# A nanobody against a Burkholderia carboxymuconolactone decarboxylase

The starting design was a nanobody (VHH) modeled against carboxymuconolactone decarboxylase from Burkholderia sp. 8Y, with its three binding loops, CDR1 to CDR3, resting on a mostly helical surface.

Target sequence: MFPLDQAFERVKPRFTEQRGYWSDQLQSMVRSSPALFEGYTAFSSTPWRAGTLAPVGKELLYAAIDVSTTHLFEPGVRIHTRNALRYGATPAQILQAVQIISCVGMQSFLMGAPQVRPATK

Starting nanobody: QVQLVETGGGLVQAGGSLRLSCAASGNRSPPFFMGWYRQAPGKQRELVAAIFIRGRINYADSVQGRFTISRDNAKNAVYLQMNSLTPEDTAVYFCNADNNEGYDDDDDDDYWGQGTQVTVSS

Folding the sequences together gives this model.
Amino acid sequence: MFPLDQAFERVKPRFTEQRGYWSDQLQSMVRSSPALFEGYTAFSSTPWRAGTLAPVGKELLYAAIDVSTTHLFEPGVRIHTRNALRYGATPAQILQAVQIISCVGMQSFLMGAPQVRPATK
Amino acid sequence: QVQLVETGGGLVQAGGSLRLSCAASGNRSPPFFMGWYRQAPGKQRELVAAIFIRGRINYADSVQGRFTISRDNAKNAVYLQMNSLTPEDTAVYFCNADNNEGYDDDDDDDYWGQGTQVTVSS
């Protein structure tokens, strides 16, 4: 009688076991399409099942991407920095990752400045 | 009110073993994350071993292969089996339980035990 309850009982444990977090965004995806979420879990968890990049490296990578100027996704930064600490990263290492990604924003100047051209009229 | 009580610390000879236990009272469900940290005199607290609710585990490099973490979700408990102890393992060991799964949790919901002393004599 309650298909969404059955869907959550099936899919949330699978995701949290493989990926180590949950969020309102994921909750909303399950509500909208449990089938899409199952596909997403299988796809996005592949590096966790068989990859050689350590869990701390994976979490730092997610945190770095989420903090980038093209994302600025604060919930993801919070989730993945917390999990990076849980996998043994130090606060100093996390700040270094954030600092490295802040430098990518320089692409705005490097790409933009050469486009400035003299006015034709 | 969640409380963490560590047991199993003590004095042991180098090469010996100890088993630490920590139970969370007052928690309605198993904590999402449980871990053991240690702090030696004059040093900062460091992660020793961690275990998530579904069993994903992480160890500090210095204890890999010697220490084993496990949890009992029915008892809201976490255990640390410590083998092949050396004097460098001497520290106060703290149990941590943290219920935060993601940003959208309303509270920072983590708890610490009082610590148990582990002393490894040469």

All structures and binding outcomes described here were computed, and none has been tested by experiment. Residues are numbered sequentially along each chain, without an antibody numbering scheme.

In CDR1, F32 lay against target G20 and F33 against target R86. In CDR2, F52 covered target N83, R86 and Y87, while R56 reached target Q18, W48 and Y87. The acidic CDR3 formed salt bridges from D98, E101 and D108 to target R86, K12 and R78, respectively. Each variant was made from and compared with the best design so far, called the template.

## CDR3 and the aromatic residues beside it

The first variant, D98E/Y103L in CDR3, underperformed in silico. In the template, D98 paired with target R86, and Y103 rested on target P75, R78 and I79. Glutamate kept the charge on a longer side chain, while leucine gave up the aromatic ring. The variant could not be placed reliably on the target, so neither edit could be singled out, and both were dropped.

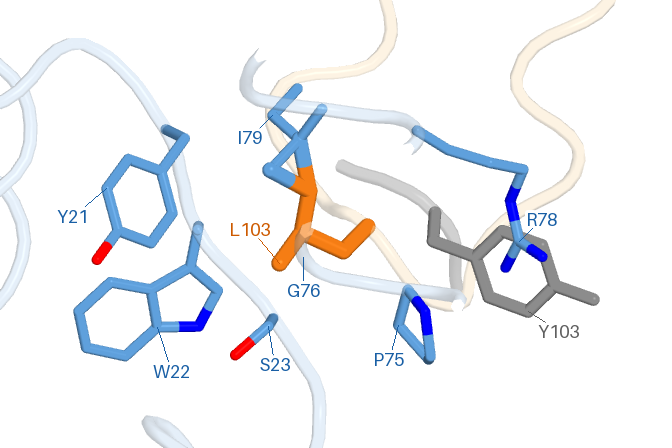
Y103L is shown near target P75, R78 and I79, with the old side chain gray, the new one orange and target residues blue. These views use one predicted model apiece and draw its polar contacts as dashes; only those that persist from model to model count as bonds in the text.

F32A/Y103E, spanning CDR1 and CDR3, was predicted to improve binding and became the template. The nanobody shifted: A32 met target T16 and Y21 where F32 had touched G20, and E103 made no lasting contact. Binder D98 gained a hydrogen bond to the backbone of target W22, while binder R56 and N58 lost theirs to target Q18 and Y87. Removing two bulky rings may have let the loops settle differently, though their contributions could not be separated.

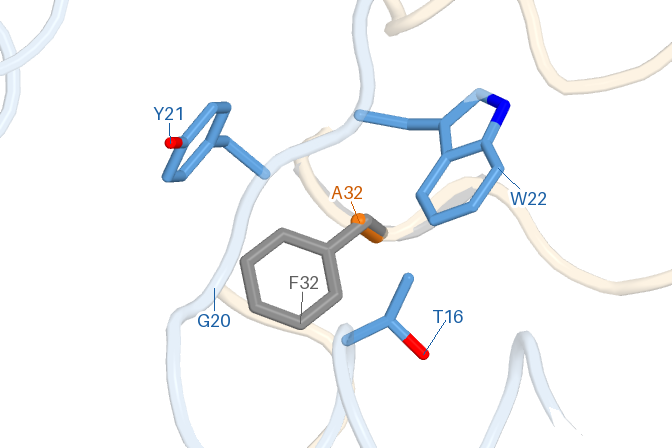
F32A is shown with target T16, G20, Y21 and W22, the old binder laid onto the new pose.

For F52Y/E103L, the predicted effect was strongly negative, and the template stood. F52 had been nestled among target G20, R86 and Y87, whereas E103 had no steady partner. Tyrosine adds a hydroxyl that may have fitted poorly there, but no dependable pose emerged to confirm this, and the leucine may also have contributed.

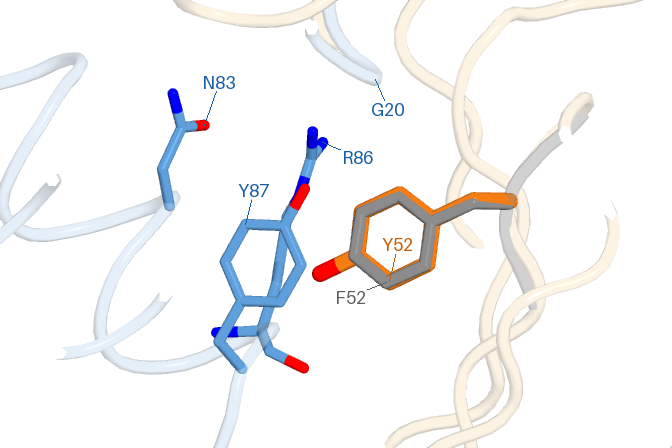
F52Y is shown with target G20, N83, R86 and Y87, the variant laid onto the earlier pose.

## CDR1 and the target's N-terminal helix

S29F outperformed the template in silico and was carried forward. The serine had made no consistent contact, but the phenylalanine lay against target F8 and K12. An aromatic ring can pack against both another ring and the hydrocarbon stem of a lysine, so added nonpolar contact probably explains the gain. Elsewhere, binder F52 picked up target N83, and binder D98 lost its hydrogen bond to target W22.

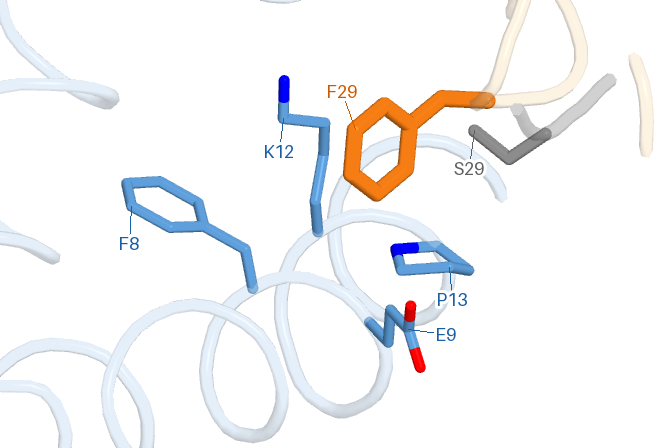
S29F is shown beside target F8, E9, K12 and P13.

## CDR2 and CDR3 around the target's G20–W22 loop

N99K, in CDR3, was predicted to impair binding severely and was discarded. N99 had no stable target contact, and the lysine only grazed target W22, while the neighboring binder N100 lost its packing on that tryptophan. Salt bridges appeared from binder R28 to target E9 and from binder D110 to target R86, so the contacts explain the large loss poorly. N99 may have helped shape its own loop.

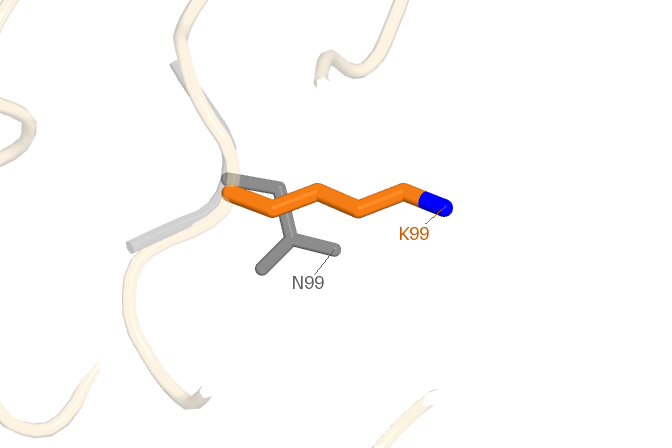
N99K is shown with no target residue close enough to be drawn.

The CDR2 variant F52L/R54Y underperformed by a wide margin in silico. In the template, F52 touched target G20, N83, R86 and Y87, and R54 lay against target E17. The variant had no trustworthy pose and was set aside. Losing either the flat ring at 52 or the positive charge near that glutamate could have been responsible.

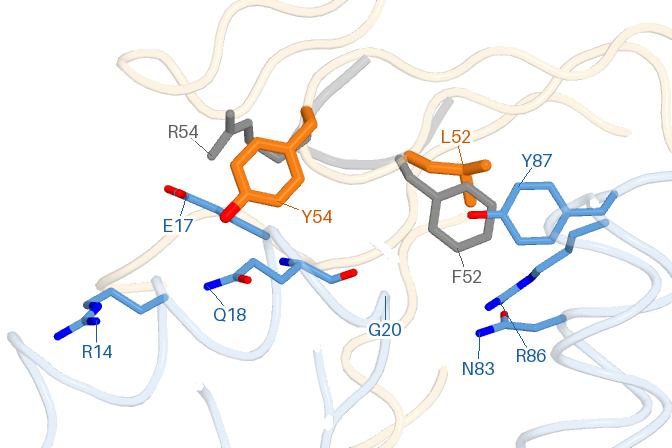
F52L and R54Y are shown with target E17, Q18, G20, N83, R86 and Y87, the variant laid onto the earlier pose.

Back in CDR3, N100G had a negative predicted effect and was not kept. The asparagine had rested on target W22 and used its backbone to hydrogen-bond with target K12, and glycine maintained neither contact. Glycine has the same backbone groups, so the missing bond suggests that the loop moved or loosened.

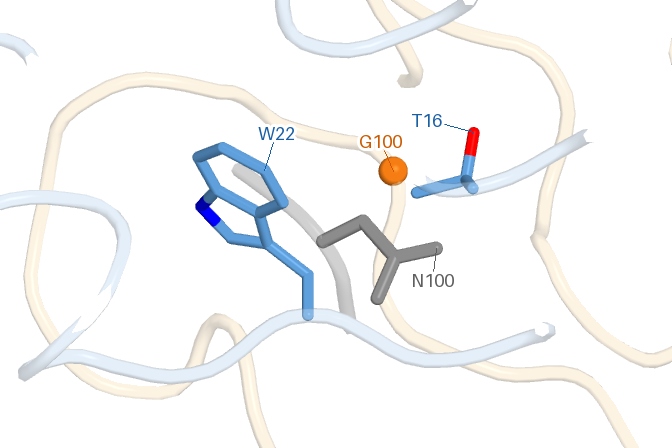
N100G is shown near target T16 and W22.

## The patches around target F8 and Y87

F29L/R56I was predicted to impair binding, leaving the template unchanged. L29 touched target K12 and P13 but no longer reached F8. I56 kept contact with target Y87 but lacked the arginine's packing on target W48 and its hydrogen bond to that residue's backbone. Both side chains had less reach than those they replaced, and either loss might have mattered.

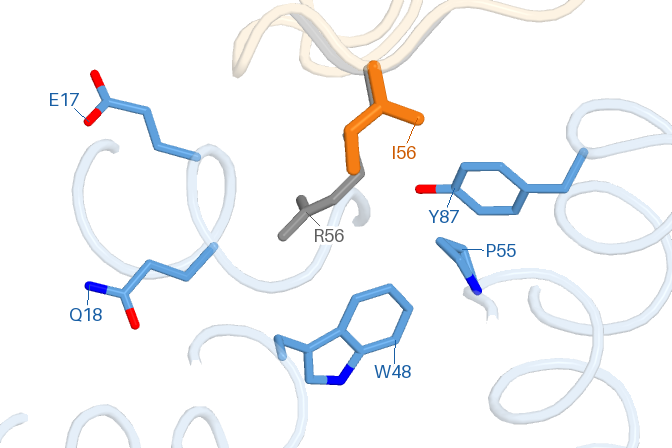
R56I is shown with target E17, Q18, W48, P55 and Y87.

With F52Q/D110W, the predicted effect was sharply negative, and neither edit was retained. A polar amide replaced the ring that had covered target G20, N83, R86 and Y87, and a bulky neutral group replaced the CDR3 aspartate that had paired with target R82. Either could have disrupted the interface, but the pose was too uncertain to tell.

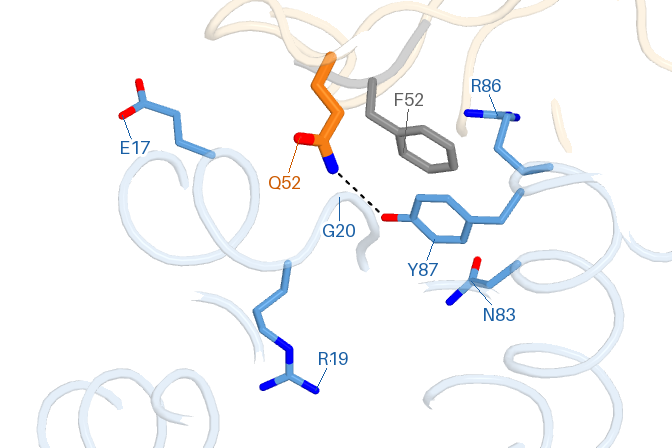
F52Q is shown among target G20, N83, R86 and Y87.

## The middle of CDR3 and the CDR1 rings

G102M heavily underperformed in silico and was dropped. The glycine had only brushed target K12, D24 and Q27. Methionine packed against target Y21, S23, F73, P75, G76 and I79, and its backbone hydrogen-bonded to target W22 and R78. However, the nanobody shifted, pulling binder A32 off target T16 and G20, and binder F52 off G20. The new site was apparently filled at the expense of the existing fit, a reminder that one residue can gain contacts while the whole design suffers.

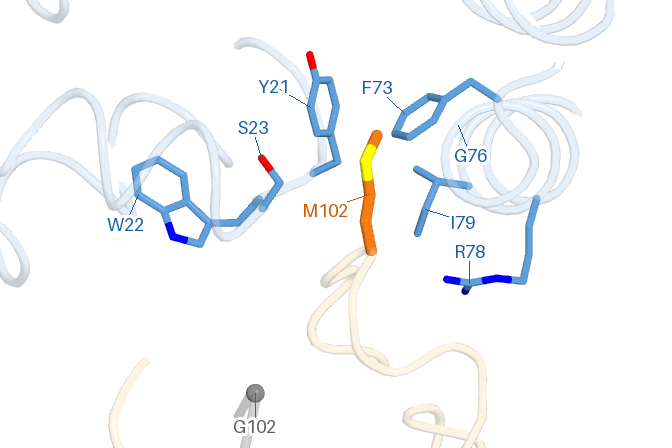
G102M is shown with target Y21, W22, S23, F73, R78 and I79, the old binder laid onto the new pose.

In CDR1, F29W/F33W was predicted to impair binding greatly, and the template stayed. F29 had lain on target F8 and K12, and F33 on target R86. Tryptophan preserved their aromatic character, yet no reliable pose was found. Its larger ring system may have been too much for at least one site.

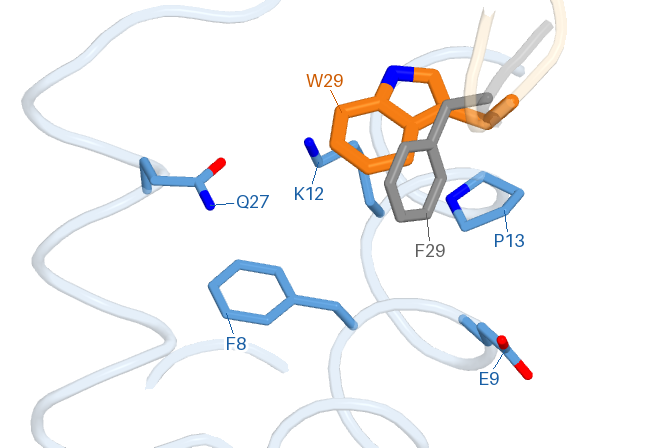
F29W is shown with target F8, E9, K12 and P13, the variant laid onto the earlier pose.

## Charged residues facing target K12, E17 and W48

The predicted effect of I53K/E101R was strongly negative, so it was not adopted. In CDR2, K53 kept the isoleucine's contact with target E17 and added a salt bridge to it. In CDR3, R101 kept the backbone hydrogen bond to target K12. Meanwhile binder F29 lost target F8, binder R56 lost its packing on target W48, and binder N100 lost its bond to target K12. An arginine near that lysine may have been repelled, although the lysine at 53 could also have disturbed the fit.

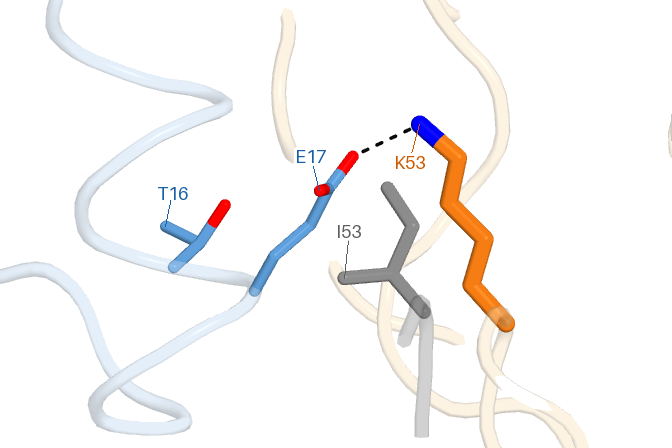
I53K is shown beside target T16 and E17.

R56N/E101N outperformed the template in silico and replaced it. N56 touched only target Y87, giving up the arginine's contacts with target W48, and N101 merely skimmed target K12 where there had been a backbone hydrogen bond. The gains lay elsewhere: binder A32 met target Y21, binder I53 met target T16, and binder R54 bonded to the backbone of target Q18. Binder F52 lost target G20, and binder D98 lost a salt bridge to target R82. The shorter, neutral side chains may have let their neighbors seat better, but neither edit was tested alone.

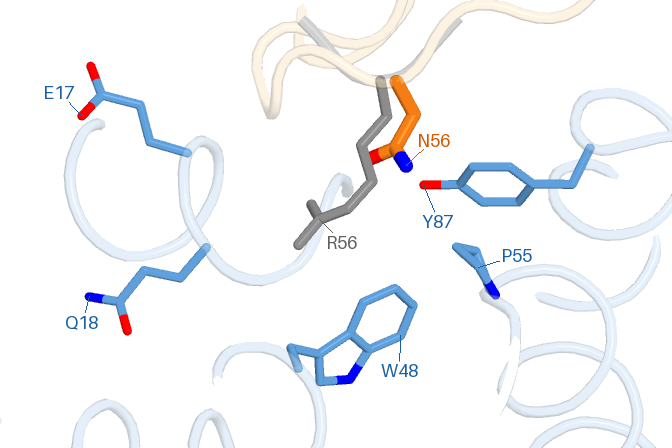
R56N is shown with target E17, Q18, W48, P55 and Y87.

## Along the helices carrying target K12 and R86

F29Y left predicted binding about the same, and the template kept its phenylalanine. Both rings lay against target F8, E9, K12 and P13, suggesting that the hydroxyl was tolerated but added little. Farther away, binder D108 lost a backbone hydrogen bond to target R78.

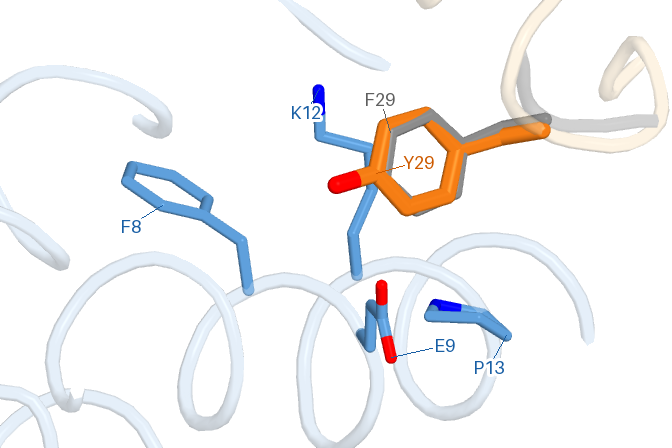
F29Y is shown against target F8, E9, K12 and P13.

A50V/I53L, in CDR2, underperformed in silico and was set aside. Valine packed against target R86, which alanine had scarcely reached. Leucine held target E17 but lost the isoleucine's contact with T16. Binder A32 also came away from target T16 and Y21, and binder R54 lost its packing on target Q18. Even these conservative changes of shape seem to have unsettled a close fit.

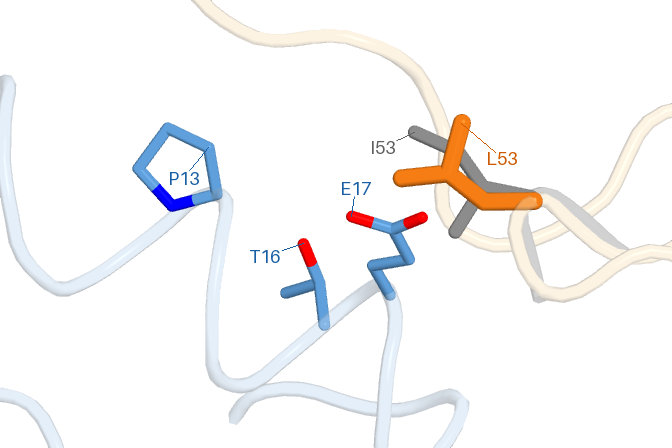
I53L is shown near target P13, T16 and E17.

F33S/D109I, spanning CDR1 and CDR3, was predicted to impair binding substantially and was not kept. Serine hydrogen-bonded to target R86 in place of the ring's packing. Isoleucine traded a salt bridge with target R78 for packing on R78, I79 and R82. Despite some gains elsewhere, target R86 lost its packing with binder L47, its backbone bond with binder N58 and its salt bridge with binder D98. Disruption around that arginine and the loss of charge at 109 were both plausible causes.

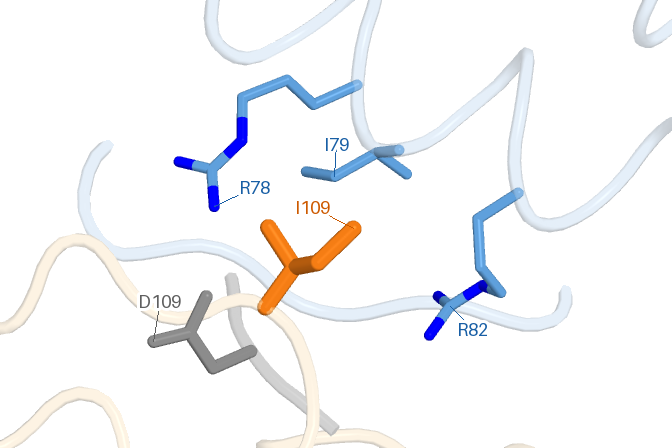
D109I is shown with target R78, I79 and R82.

## The whole interface

The best design overall carried S29F/F32A/R56N/E101N/Y103E and far outperformed the starting nanobody in silico, with a confidently modeled interface.

Final nanobody: QVQLVETGGGLVQAGGSLRLSCAASGNRFPPAFMGWYRQAPGKQRELVAAIFIRGNINYADSVQGRFTISRDNAKNAVYLQMNSLTPEDTAVYFCNADNNNGEDDDDDDDYWGQGTQVTVSS

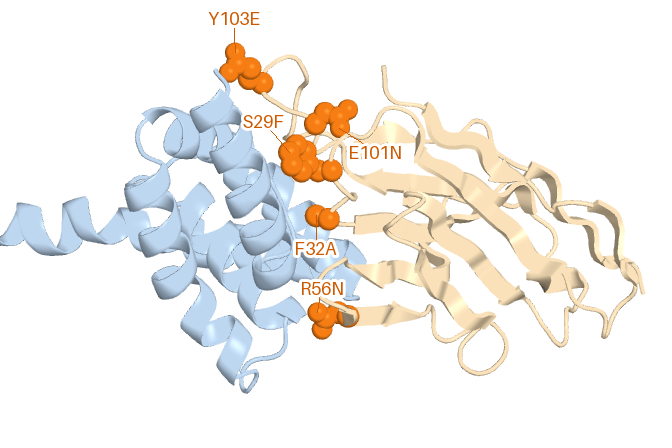
The final complex is shown with the target pale blue, the binder pale orange and the side chains that differ from the start as orange spheres.

The predictions favored a single aromatic ring, phenylalanine or tyrosine, at binder position 29, lying on target F8, E9, K12 and P13. This was the only gain traced to one edit. Nearby, a small A32, a branched I53 and R54 covered the target from T16 to Y21, and N100 rested on target W22. Short, neutral asparagines at binder positions 56 and 101 were favored as a pair, as were alanine at 32 and glutamate at 103.

Target R86 was the hub of the modeled interface. Binder F33, F52 and framework L47 packed around it, N58 and N96 supplied hydrogen bonds, and D98 and D110 supplied salt bridges. Acidic CDR3 side chains also suited the other arginines, with binder D108 and D109 meeting target R78, D110 meeting target R82 and E103 meeting target R31.

The predictions argued for keeping phenylalanine at binder positions 33 and 52, since every variant that replaced either fared far worse, although each carried a second edit. They also disfavored lysine at 99, glycine at 100, methionine at 102 and both variants that replaced I53. A new salt bridge or extra packing was no guarantee of a predicted gain, particularly when established contacts along target F8 to W22 or around R86 were lost in exchange.